# Reading substitutions in a minibinder against a bacteriocin-protection protein

A tryptophan on a target helix, with alanine, valine and leucine nearby and basic side chains at the margins, marked the site examined here. The target was a bacteriocin-protection protein from the Bacteroidota/Chlorobiota group, and its partner was a helical minibinder of 63 residues.

Target sequence: MDNEVQSFTPSNRKDWRKWLEVNHAKEDAIWLIIHKKNAPTPNINWSDAVDEALCFGWIDSVKRSIDPERYKQYFSKRKANSTWSKINKEKIVQLEKSGLLTESGLKSIEIGKQNGSWNLLDSVEKLEIPMDLEKELGLRTESKDYFLSLSKSVRKAMLQWVVLAKRPETRQKRIQEIAERASQKQKPKQF

Starting binder sequence: MTELEKAFEKLKQDFYKRSDGNGKETAVIIFLKYHDEFKKKGFTDAELDEIYEMMEEEFDDPQ

Computed backbone of the complex, before any changes:
């Protein structure tokens, strides 16, 4: 991956939306420069920036401080297996009502619903064991009992680790590691 | 600063030392890495659940 991702400081929300209108299809990512709440001249808030990104099938991720008054937020095209946070799904409901989603935004939602990523984090929050993990836990003596004996946060983190795997092969390796280590009453080696 | 807040600050510092494009996965891995250390220091499961919630708020929540 290139380290040459550009930075952009929008003047306001409209300026960010205009950048996305022009660039969302031809660029892969941008560092959006956002003025912190304590800055004398705010340019855009994070929530509005995410709203506009969602309209074009883009997503925020890591943020990094620049100085006491500014930080940068990474925005990129949403990948097909990207997860959907509760906050982003709530924003989608409002953006759909307002008619602000573009064709690219609507396609990203459709892809997430069709491939199951739309609901993955909901299941993690409920501590629901996905069928592929449950099957593997069931194949090994005492593995499911061990997994269920773990605390809420450890179970949630392991489920999230499974869900966040981008490739099917990686997901399967993580599931098998959890189930095999659970039969030995141990956590995965990666922890 | 409470002991809980000190533990979270340790996680937060480790998270911010790393450069990556997937902050959610990194946070999960870091939490699981420190979990046993914090248990040895005497944190309860409930306190560790609270640290996980603080992590989610720090790395997933809107401003």
């Amino acid at each position: 991956m290139d380290n040459e991702v550009q930075s952009f400081t929008p003047s306001n929300r409209k300026d960010w939306r205009k950048w996305l209108e022009v660039n969302h299809a031809k660029e892969d990512a941008i560092w959006l420069i956002i003025h912190k709440k304590n800055a004398p001249t705010p340019n855009i808030n994070w929530s509005d920036a995410v709203d506009e990104a969602l309209c074009f099938g883009w997503i925020d991720s890591v943020k990094r401080s620049i100085d006491p008054e500014r930080y940068k937020q990474y925005f990129s095209k949403r990948k097909a297996n990207s997860t959907w946070s509760k906050i982003n799904k709530e924003k989608i409901v409002q953006l759909e009502k307002s008619g602000l989603l573009t064709e690219s935004g609507l396609k990203s939602i459709e892809i997430g619903k069709q491939n199951g990523s739309w609901n993955l984090l909901d299941s993690v929050e409920k501590l629901e064991i996905p069928m592929d993990l449950e099957k593997e836990l069931g194949l090994r003596t005492e593995s499911k009992d061990y997994f269920l004996s773990l605390s809420k946060s450890v179970r949630k983190a392991m489920l999230q680790w499974v869900v966040l795997a981008k490739r099917p092969e990686t997901r399967q390796k993580r599931i098998q590691e959890i189930a095999e280590r659970a039969s030995q009453k141990q956590k995965p080696k990666q922890f | 600063m409470t002991e809980l807040e000190k533990a979270f600050e340790k996680l937060k510092q480790d998270f911010y030392k790393r450069s990556d494009g997937n902050g959610k996965e990194t946070a999960v891995i870091i939490f699981l890495k420190y979990h046993d250390e914090f248990k040895k220091k005497g944190f309860t499961d409930a306190e560790l659940d609270e640290i996980y919630e603080m992590m989610e708020e720090e790395f997933d929540d809107p401003q």

All structures and effects on binding were computed from predictions of the interface, and none was measured.

Initially, the binder's second helix lay across target Val154, Ala157 and Trp161, its third helix met Ser153 and Lys156, and its tail reached Trp46. Each variant was built on the best design so far, called the reference, and its substitutions were kept only if it improved on that design.

## 1. Tyr16Trp

Tyr16, in the binder's first helix, only grazed target Lys63. As a variant of the reference, Tyr16Trp was predicted to be an equally effective binder. The larger ring rested against Lys63, but this added contact apparently mattered little.

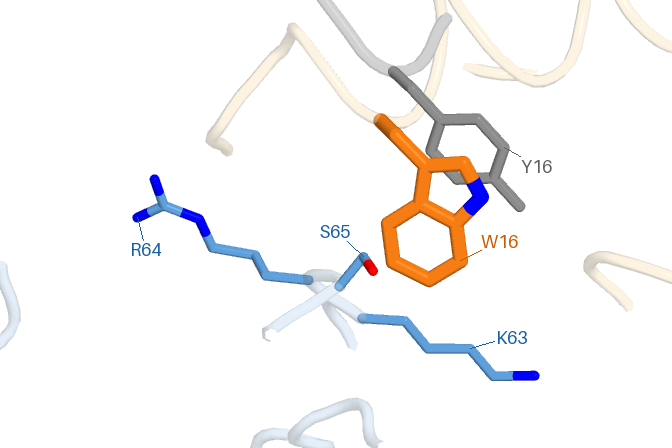
Tyr16Trp is shown with the old side chain in gray, the new one in orange, and target Lys63, Arg64 and Ser65 in blue. Each close-up shows one of several predicted models, with close polar atoms joined by dashes; the discussion ignores those that don't recur across predictions.

## 2. Ile30Val and His35Tyr

In the binder's second helix, Ile30 had no lasting target contact, while His35 leaned on target Val154. With Ile30Val and His35Tyr, predicted association was disfavored relative to the reference. Val30 stayed clear of the target and Tyr35 touched Val154 and Lys187, but binder Leu32 lost Val154. The larger ring may have disturbed its neighbor's packing, although neither substitution was tested alone.

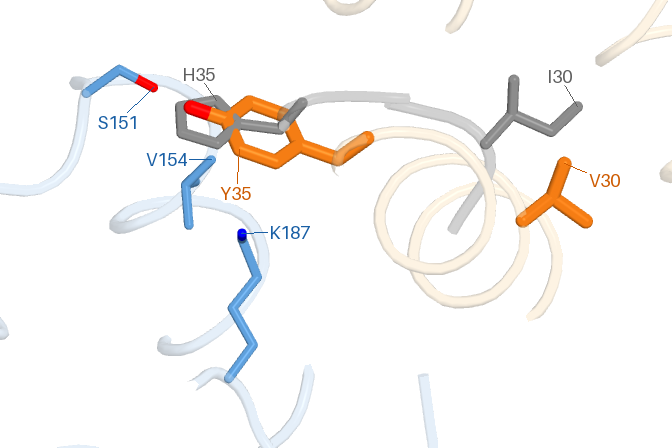
His35Tyr and Ile30Val are shown with target Ser151, Val154 and Lys187.

## 3. Glu25Asp

Glu25Asp shortened a second-helix side chain that formed a salt bridge with target Arg174. It made for a worse predicted binder. Asp25 kept the bridge, so the contacts did not explain the loss; perhaps the shorter chain sat less comfortably beside the target's nonpolar Trp161 and Leu164.

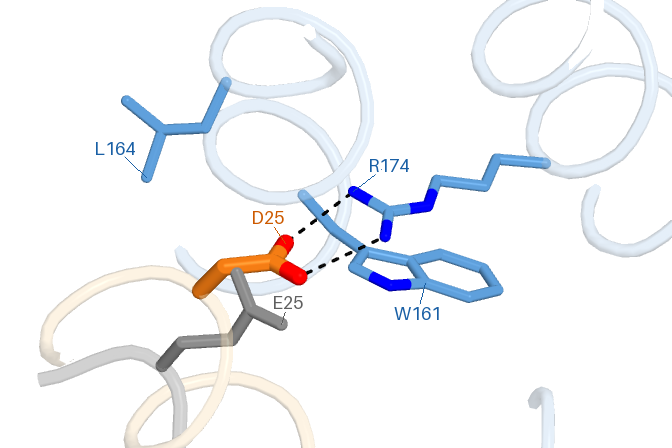
Glu25Asp is shown with target Trp161, Leu164 and Arg174.

## 4. Glu25Lys and Ile29Leu

Glu25Lys reversed the charge facing target Arg174, while Ile29Leu reshaped a residue that brushed target Trp161. The variant brought a large loss of predicted affinity, and the binder could not be placed reliably. Repulsion between lysine and arginine was a plausible cause, though Leu29 may have contributed.

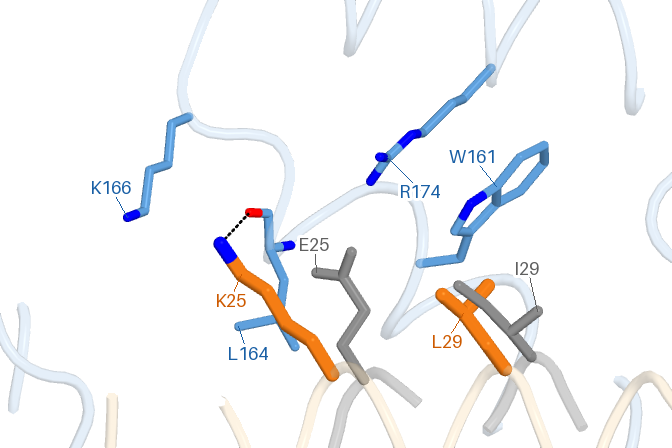
Glu25Lys and Ile29Leu are shown with target Trp161, Leu164, Lys166 and Arg174.

## 5. Ser19Phe and Asp20Asn

Binder loop residues Ser19 and Asp20 had only glancing contact with target Arg64. The variant with Ser19Phe and Asp20Asn was predicted to bind about as well as the reference. Phe19 settled on target Val62, and Asn20 found no steady partner. Binder Tyr16 also reached Val62, and binder Lys24 met target Leu121, suggesting that extra peripheral contacts need not help.

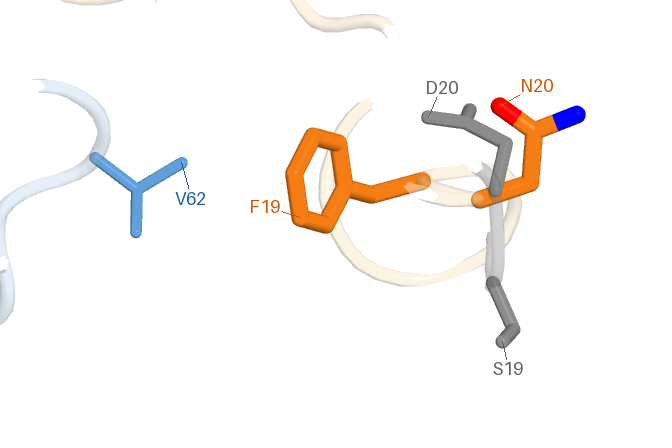
Ser19Phe and Asp20Asn are shown with target Val62, the old binder overlaid on the new pose.

## 6. Val28Ile and Asp49His

Binder Val28 nestled against target Ala157, Gln160 and Trp161, while Asp49, in the third helix, hydrogen-bonded to target Ser153, including its backbone. For the binder carrying Val28Ile and Asp49His, modelled association was disfavored. Ile28 kept the same partners, whereas His49 left Ser153 for target Lys152; binder Glu25 gained target Leu164. Either crowding at position 28 or removal of the acid at 49 could have been responsible.

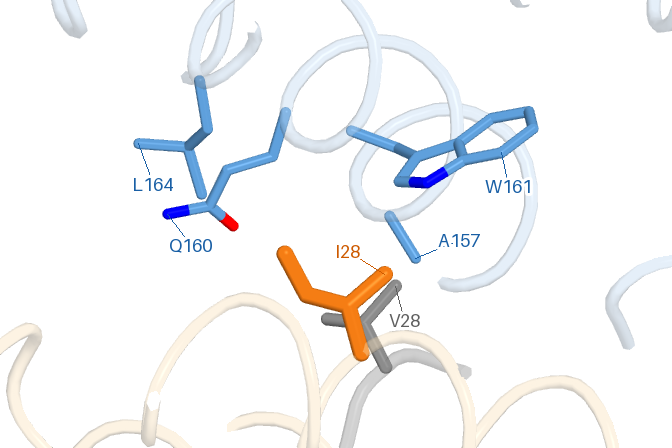
Val28Ile is shown with target Ala157, Gln160, Trp161 and Leu164.

## 7. Pro62Arg

Pro62Arg replaced a proline in the binder's tail that rested on target Trp46. It made for a better predicted binder and became the reference. Arg62 scarcely reached Trp46, so direct contacts offered no explanation. Removing proline's backbone constraint may have let the tail settle more favorably.

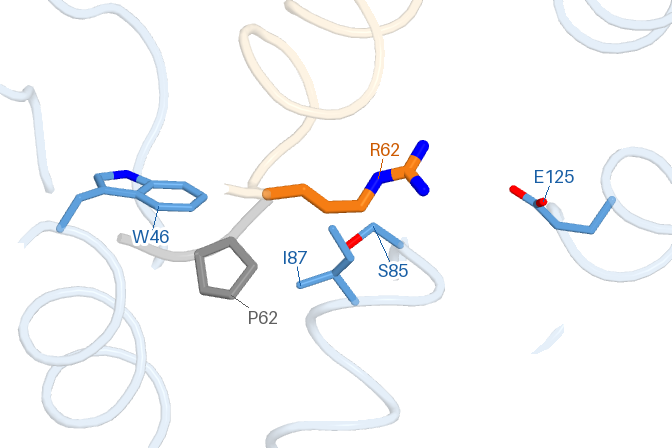
Pro62Arg is shown with target Trp46, Ser85, Ile87 and Glu125, the old binder overlaid on the new pose.

## 8. Asp61Ser

Binder Asp61, also in the tail, lightly touched target Trp46, Asp60, Ser85, Ile87 and Asn88. Asp61Ser left predicted affinity about level. Ser61 lay against Trp46 and hydrogen-bonded to target Asp60, while binder Glu57 gained target Ile87. The new hydrogen bond may simply have replaced one with water.

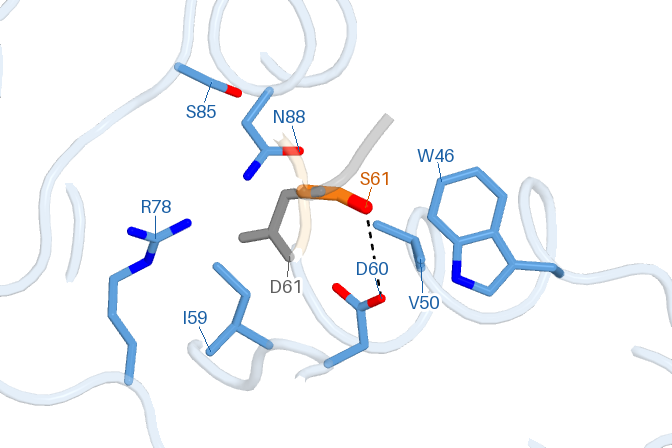
Asp61Ser is shown with target residues including Trp46, Asp60, Ser85 and Asn88.

## 9. Val28Ala and Arg62Ile

Val28Ala trimmed the side chain facing target Ala157, Gln160 and Trp161, and Arg62Ile replaced the arginine skimming target Trp46. This variant was predicted to be a stronger binder, and both substitutions entered the reference.

Ala28 retained only Ala157, while Ile62 found target Val62. Binder Glu25, Ile29 and Glu56 gained packing against target Leu164, Trp161 and Lys156, respectively. Alanine may have let the helices sit closer, but the tail's new nonpolar contact could also have supplied the gain.

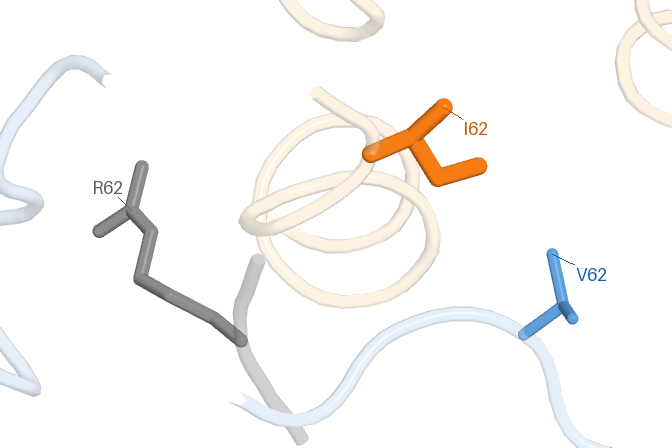
Arg62Ile is shown with target Val62, the old binder overlaid on the new pose.

## 10. Leu32Phe and Asp49Ile

Binder Leu32 occupied a nonpolar patch formed by target Val154, Ala157, Met158 and Phe191, and Asp49 still hydrogen-bonded to target Ser153. With Leu32Phe and Asp49Ile, predicted association was strongly disfavored. No dependable binding arrangement emerged. Phenylalanine may have overfilled the patch, and isoleucine offered Ser153 no polar group, but their effects could not be separated.

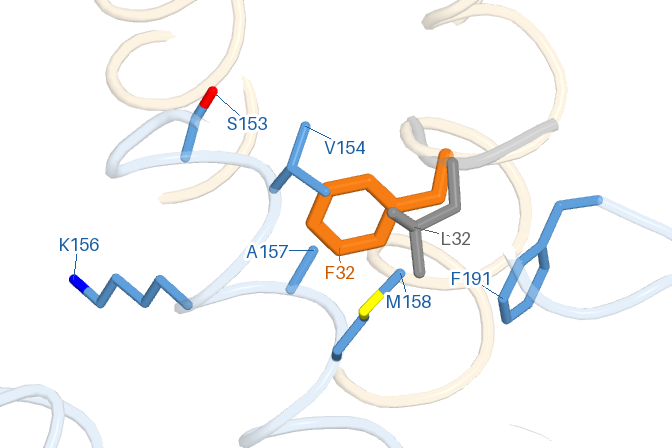
Leu32Phe is shown with target Val154, Ala157, Met158 and Phe191, the variant overlaid on the earlier pose.

## 11. Gln63Leu

The binder's terminal Gln63 lay against target Lys79 and Ser82, hydrogen-bonding to the serine. Gln63Leu made for a worse predicted binder. Leu63 merely brushed target Thr83, and binder Lys33 lost target Phe191, although binder Glu58 gained a salt bridge with target Lys63. This polar loop probably suited a partner able to form hydrogen bonds.

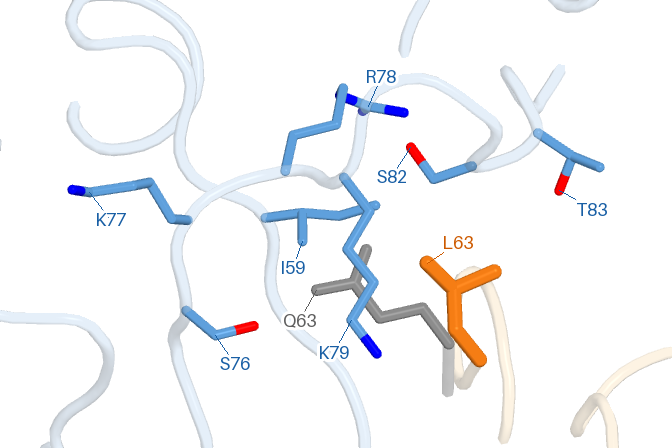
Gln63Leu is shown with target residues including Lys79, Ser82 and Thr83.

## 12. Tyr52Arg

Tyr52, in the binder's third helix, covered target Ser153, Lys156 and Ala157 and hydrogen-bonded to Gln160. Tyr52Arg caused a large drop in predicted affinity. Arg52 kept that hydrogen bond and formed a salt bridge with target Glu125, but brought positive charge close to Lys156. The pose shifted, and the second helix lost contacts with target Leu121, Val154 and Leu164 despite gains elsewhere. The neutral ring had probably helped seat the whole binder.

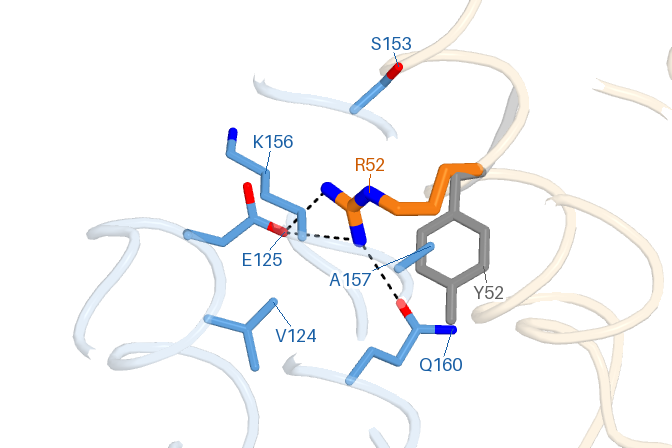
Tyr52Arg is shown with target Glu125, Lys156, Ala157 and Gln160, the old binder overlaid on the new pose.

## 13. Leu32Val and Asp60Ile

Leu32Val shortened the side chain on target Val154, Ala157, Met158 and Phe191, while Asp60Ile replaced a tail residue hydrogen-bonded to target Ser85. The variant was predicted to be a much weaker binder. Val32 reached target Lys187 but lost Ala157 and Met158, and Ile60 traded the hydrogen bond for packing against Ser85 and Ile87. An underfilled patch, the missing polar contact or both may have been to blame.

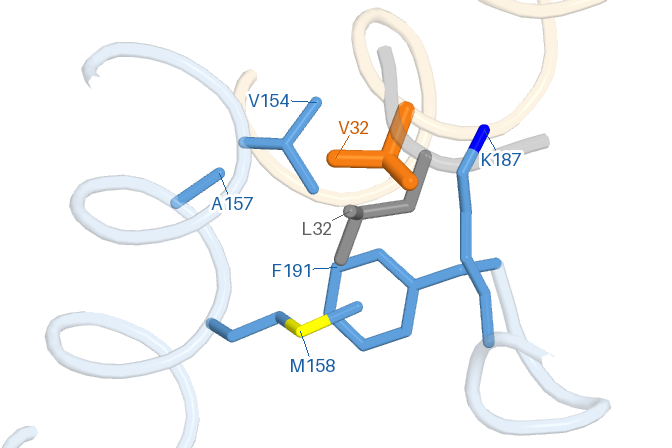
Leu32Val is shown with target Val154, Ala157, Met158, Lys187 and Phe191.

## 14. Lys24Leu and Glu25Leu

Binder Lys24 touched target Leu121, while Glu25 lay on target Leu164 and paired with Arg174. For the binder carrying Lys24Leu and Glu25Leu, predicted association was strongly favored, and this variant became the reference.

Leu24 made only faint contacts, but Leu25 pressed against target Trp161 and Leu164. Contacts also rearranged toward the tail, where binder Glu58 paired with target Lys63 and binder Gln63 lost its hydrogen bond to Ser82. Covering nonpolar surface plausibly outweighed the lost Arg174 salt bridge, though neither leucine could be credited alone.

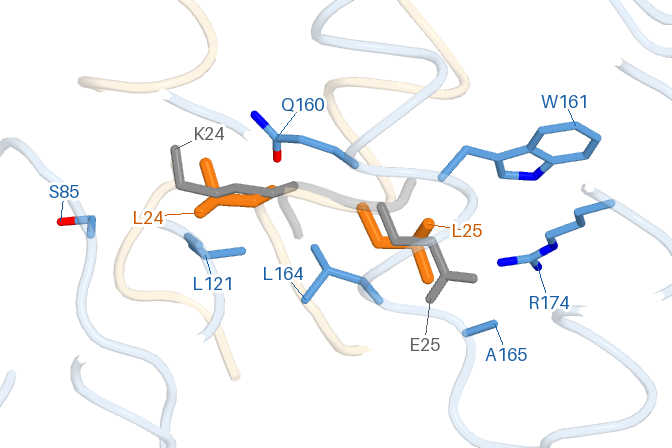
Lys24Leu and Glu25Leu are shown with target residues including Leu121, Trp161, Leu164 and Arg174.

## 15. Ala28Ile and Glu56Met

Binder Ala28 sat on target Ala157. In the third helix, Glu56 paired with target Lys156 and hydrogen-bonded to Gln160, though near the like charge of Glu125. Ala28Ile with Glu56Met made for a far worse predicted binder.

Ile28 reached Gln160 and Trp161, but binder Leu25 and Ile29 lost Trp161, and Leu25 also lost Leu164. Met56 only grazed Gln160. Bulk at position 28 may have propped the helix away, while the missing salt bridge could have added to the damage.

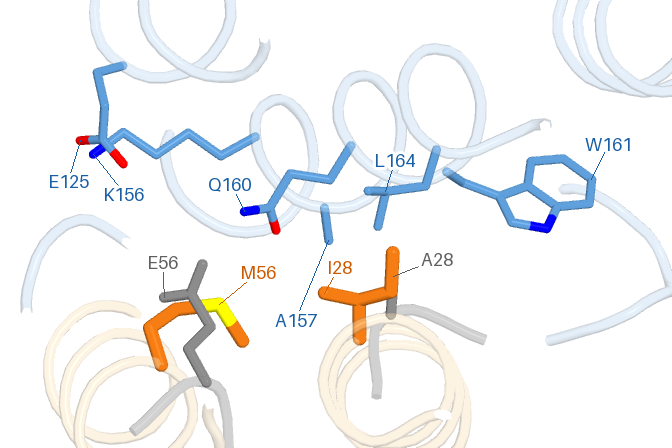
Ala28Ile and Glu56Met are shown with target residues including Lys156, Ala157, Gln160 and Trp161.

## 16. Asp49Glu

Asp49Glu lengthened the binder acid that hydrogen-bonded to target Ser153. Predicted affinity stayed about the same. Glu49 still touched Ser153 without those hydrogen bonds, and binder Tyr52 and Glu56 lost theirs to target Gln160. Keeping an acid here may have mattered more than the exact bonding pattern.

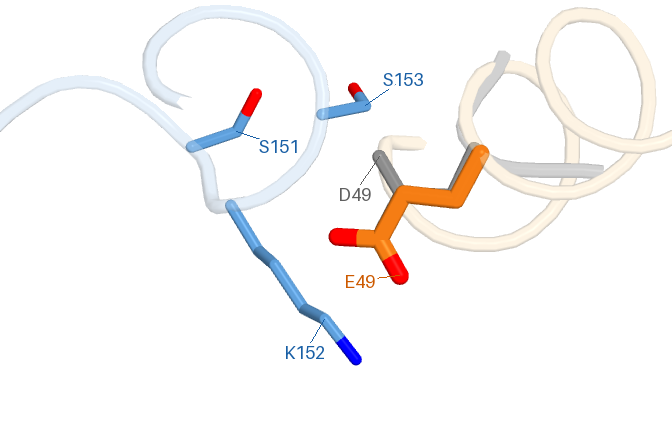
Asp49Glu is shown with target Ser151, Lys152 and Ser153.

## 17. Lys33Trp and Glu57Phe

Binder Lys33 skimmed target Phe191, and binder Glu57 rested on target Ile87. The variant with Lys33Trp and Glu57Phe was predicted to be as effective as the reference. Trp33 lay against Phe191, Phe57 met target Trp46 and Ile87, and binder His35 gained target Lys187. Aromatic contacts at these margins apparently added little.

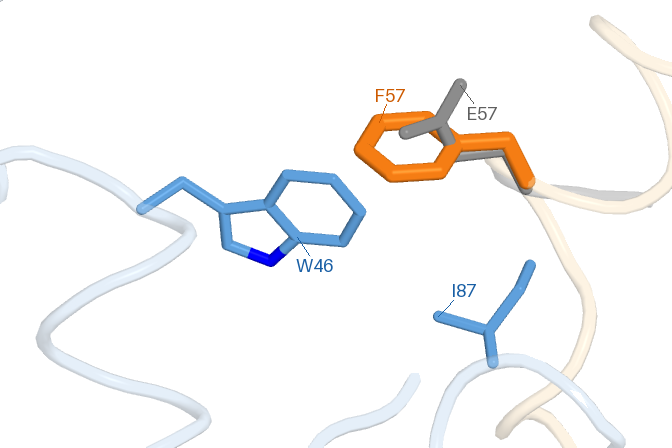
Glu57Phe is shown with target Trp46 and Ile87.

## What this target wanted from a binder

The best design was variant 14, carrying Lys24Leu, Glu25Leu, Val28Ala and Pro62Ile, the last reached by way of arginine. Its interface was modelled with confidence, and it was predicted to bind far better than the starting design.

Final binder sequence: MTELEKAFEKLKQDFYKRSDGNGLLTAAIIFLKYHDEFKKKGFTDAELDEIYEMMEEEFDDIQ

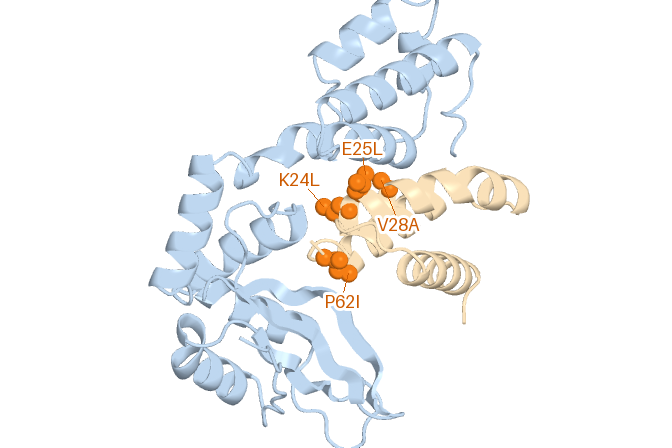
The final complex is shown with the target in pale blue, the binder in pale orange and side chains differing from the start as orange spheres.

The predictions favored a closely fitted nonpolar face on the binder's second helix: leucine at 25 against target Trp161 and Leu164, a small alanine at 28 over Ala157, isoleucine at 29 on Trp161, and leucine at 32 among Val154, Met158 and Phe191. Variants with isoleucine at 28, phenylalanine or valine at 32, or aspartate or lysine at 25 fared worse, though most of this evidence came from paired substitutions.

On the third helix, they favored tyrosine over arginine at 52, an acid at 49 beside target Ser153, and glutamate at 56 facing Lys156. In the tail, they favored replacing proline at 62 and keeping polar residues at 60 and 63. Larger aromatics around the rim brought no predicted gain. The changes to avoid were those likely to crowd or underfill the central contacts, remove polar partners, or put positive charge beside target Lys156 or Arg174.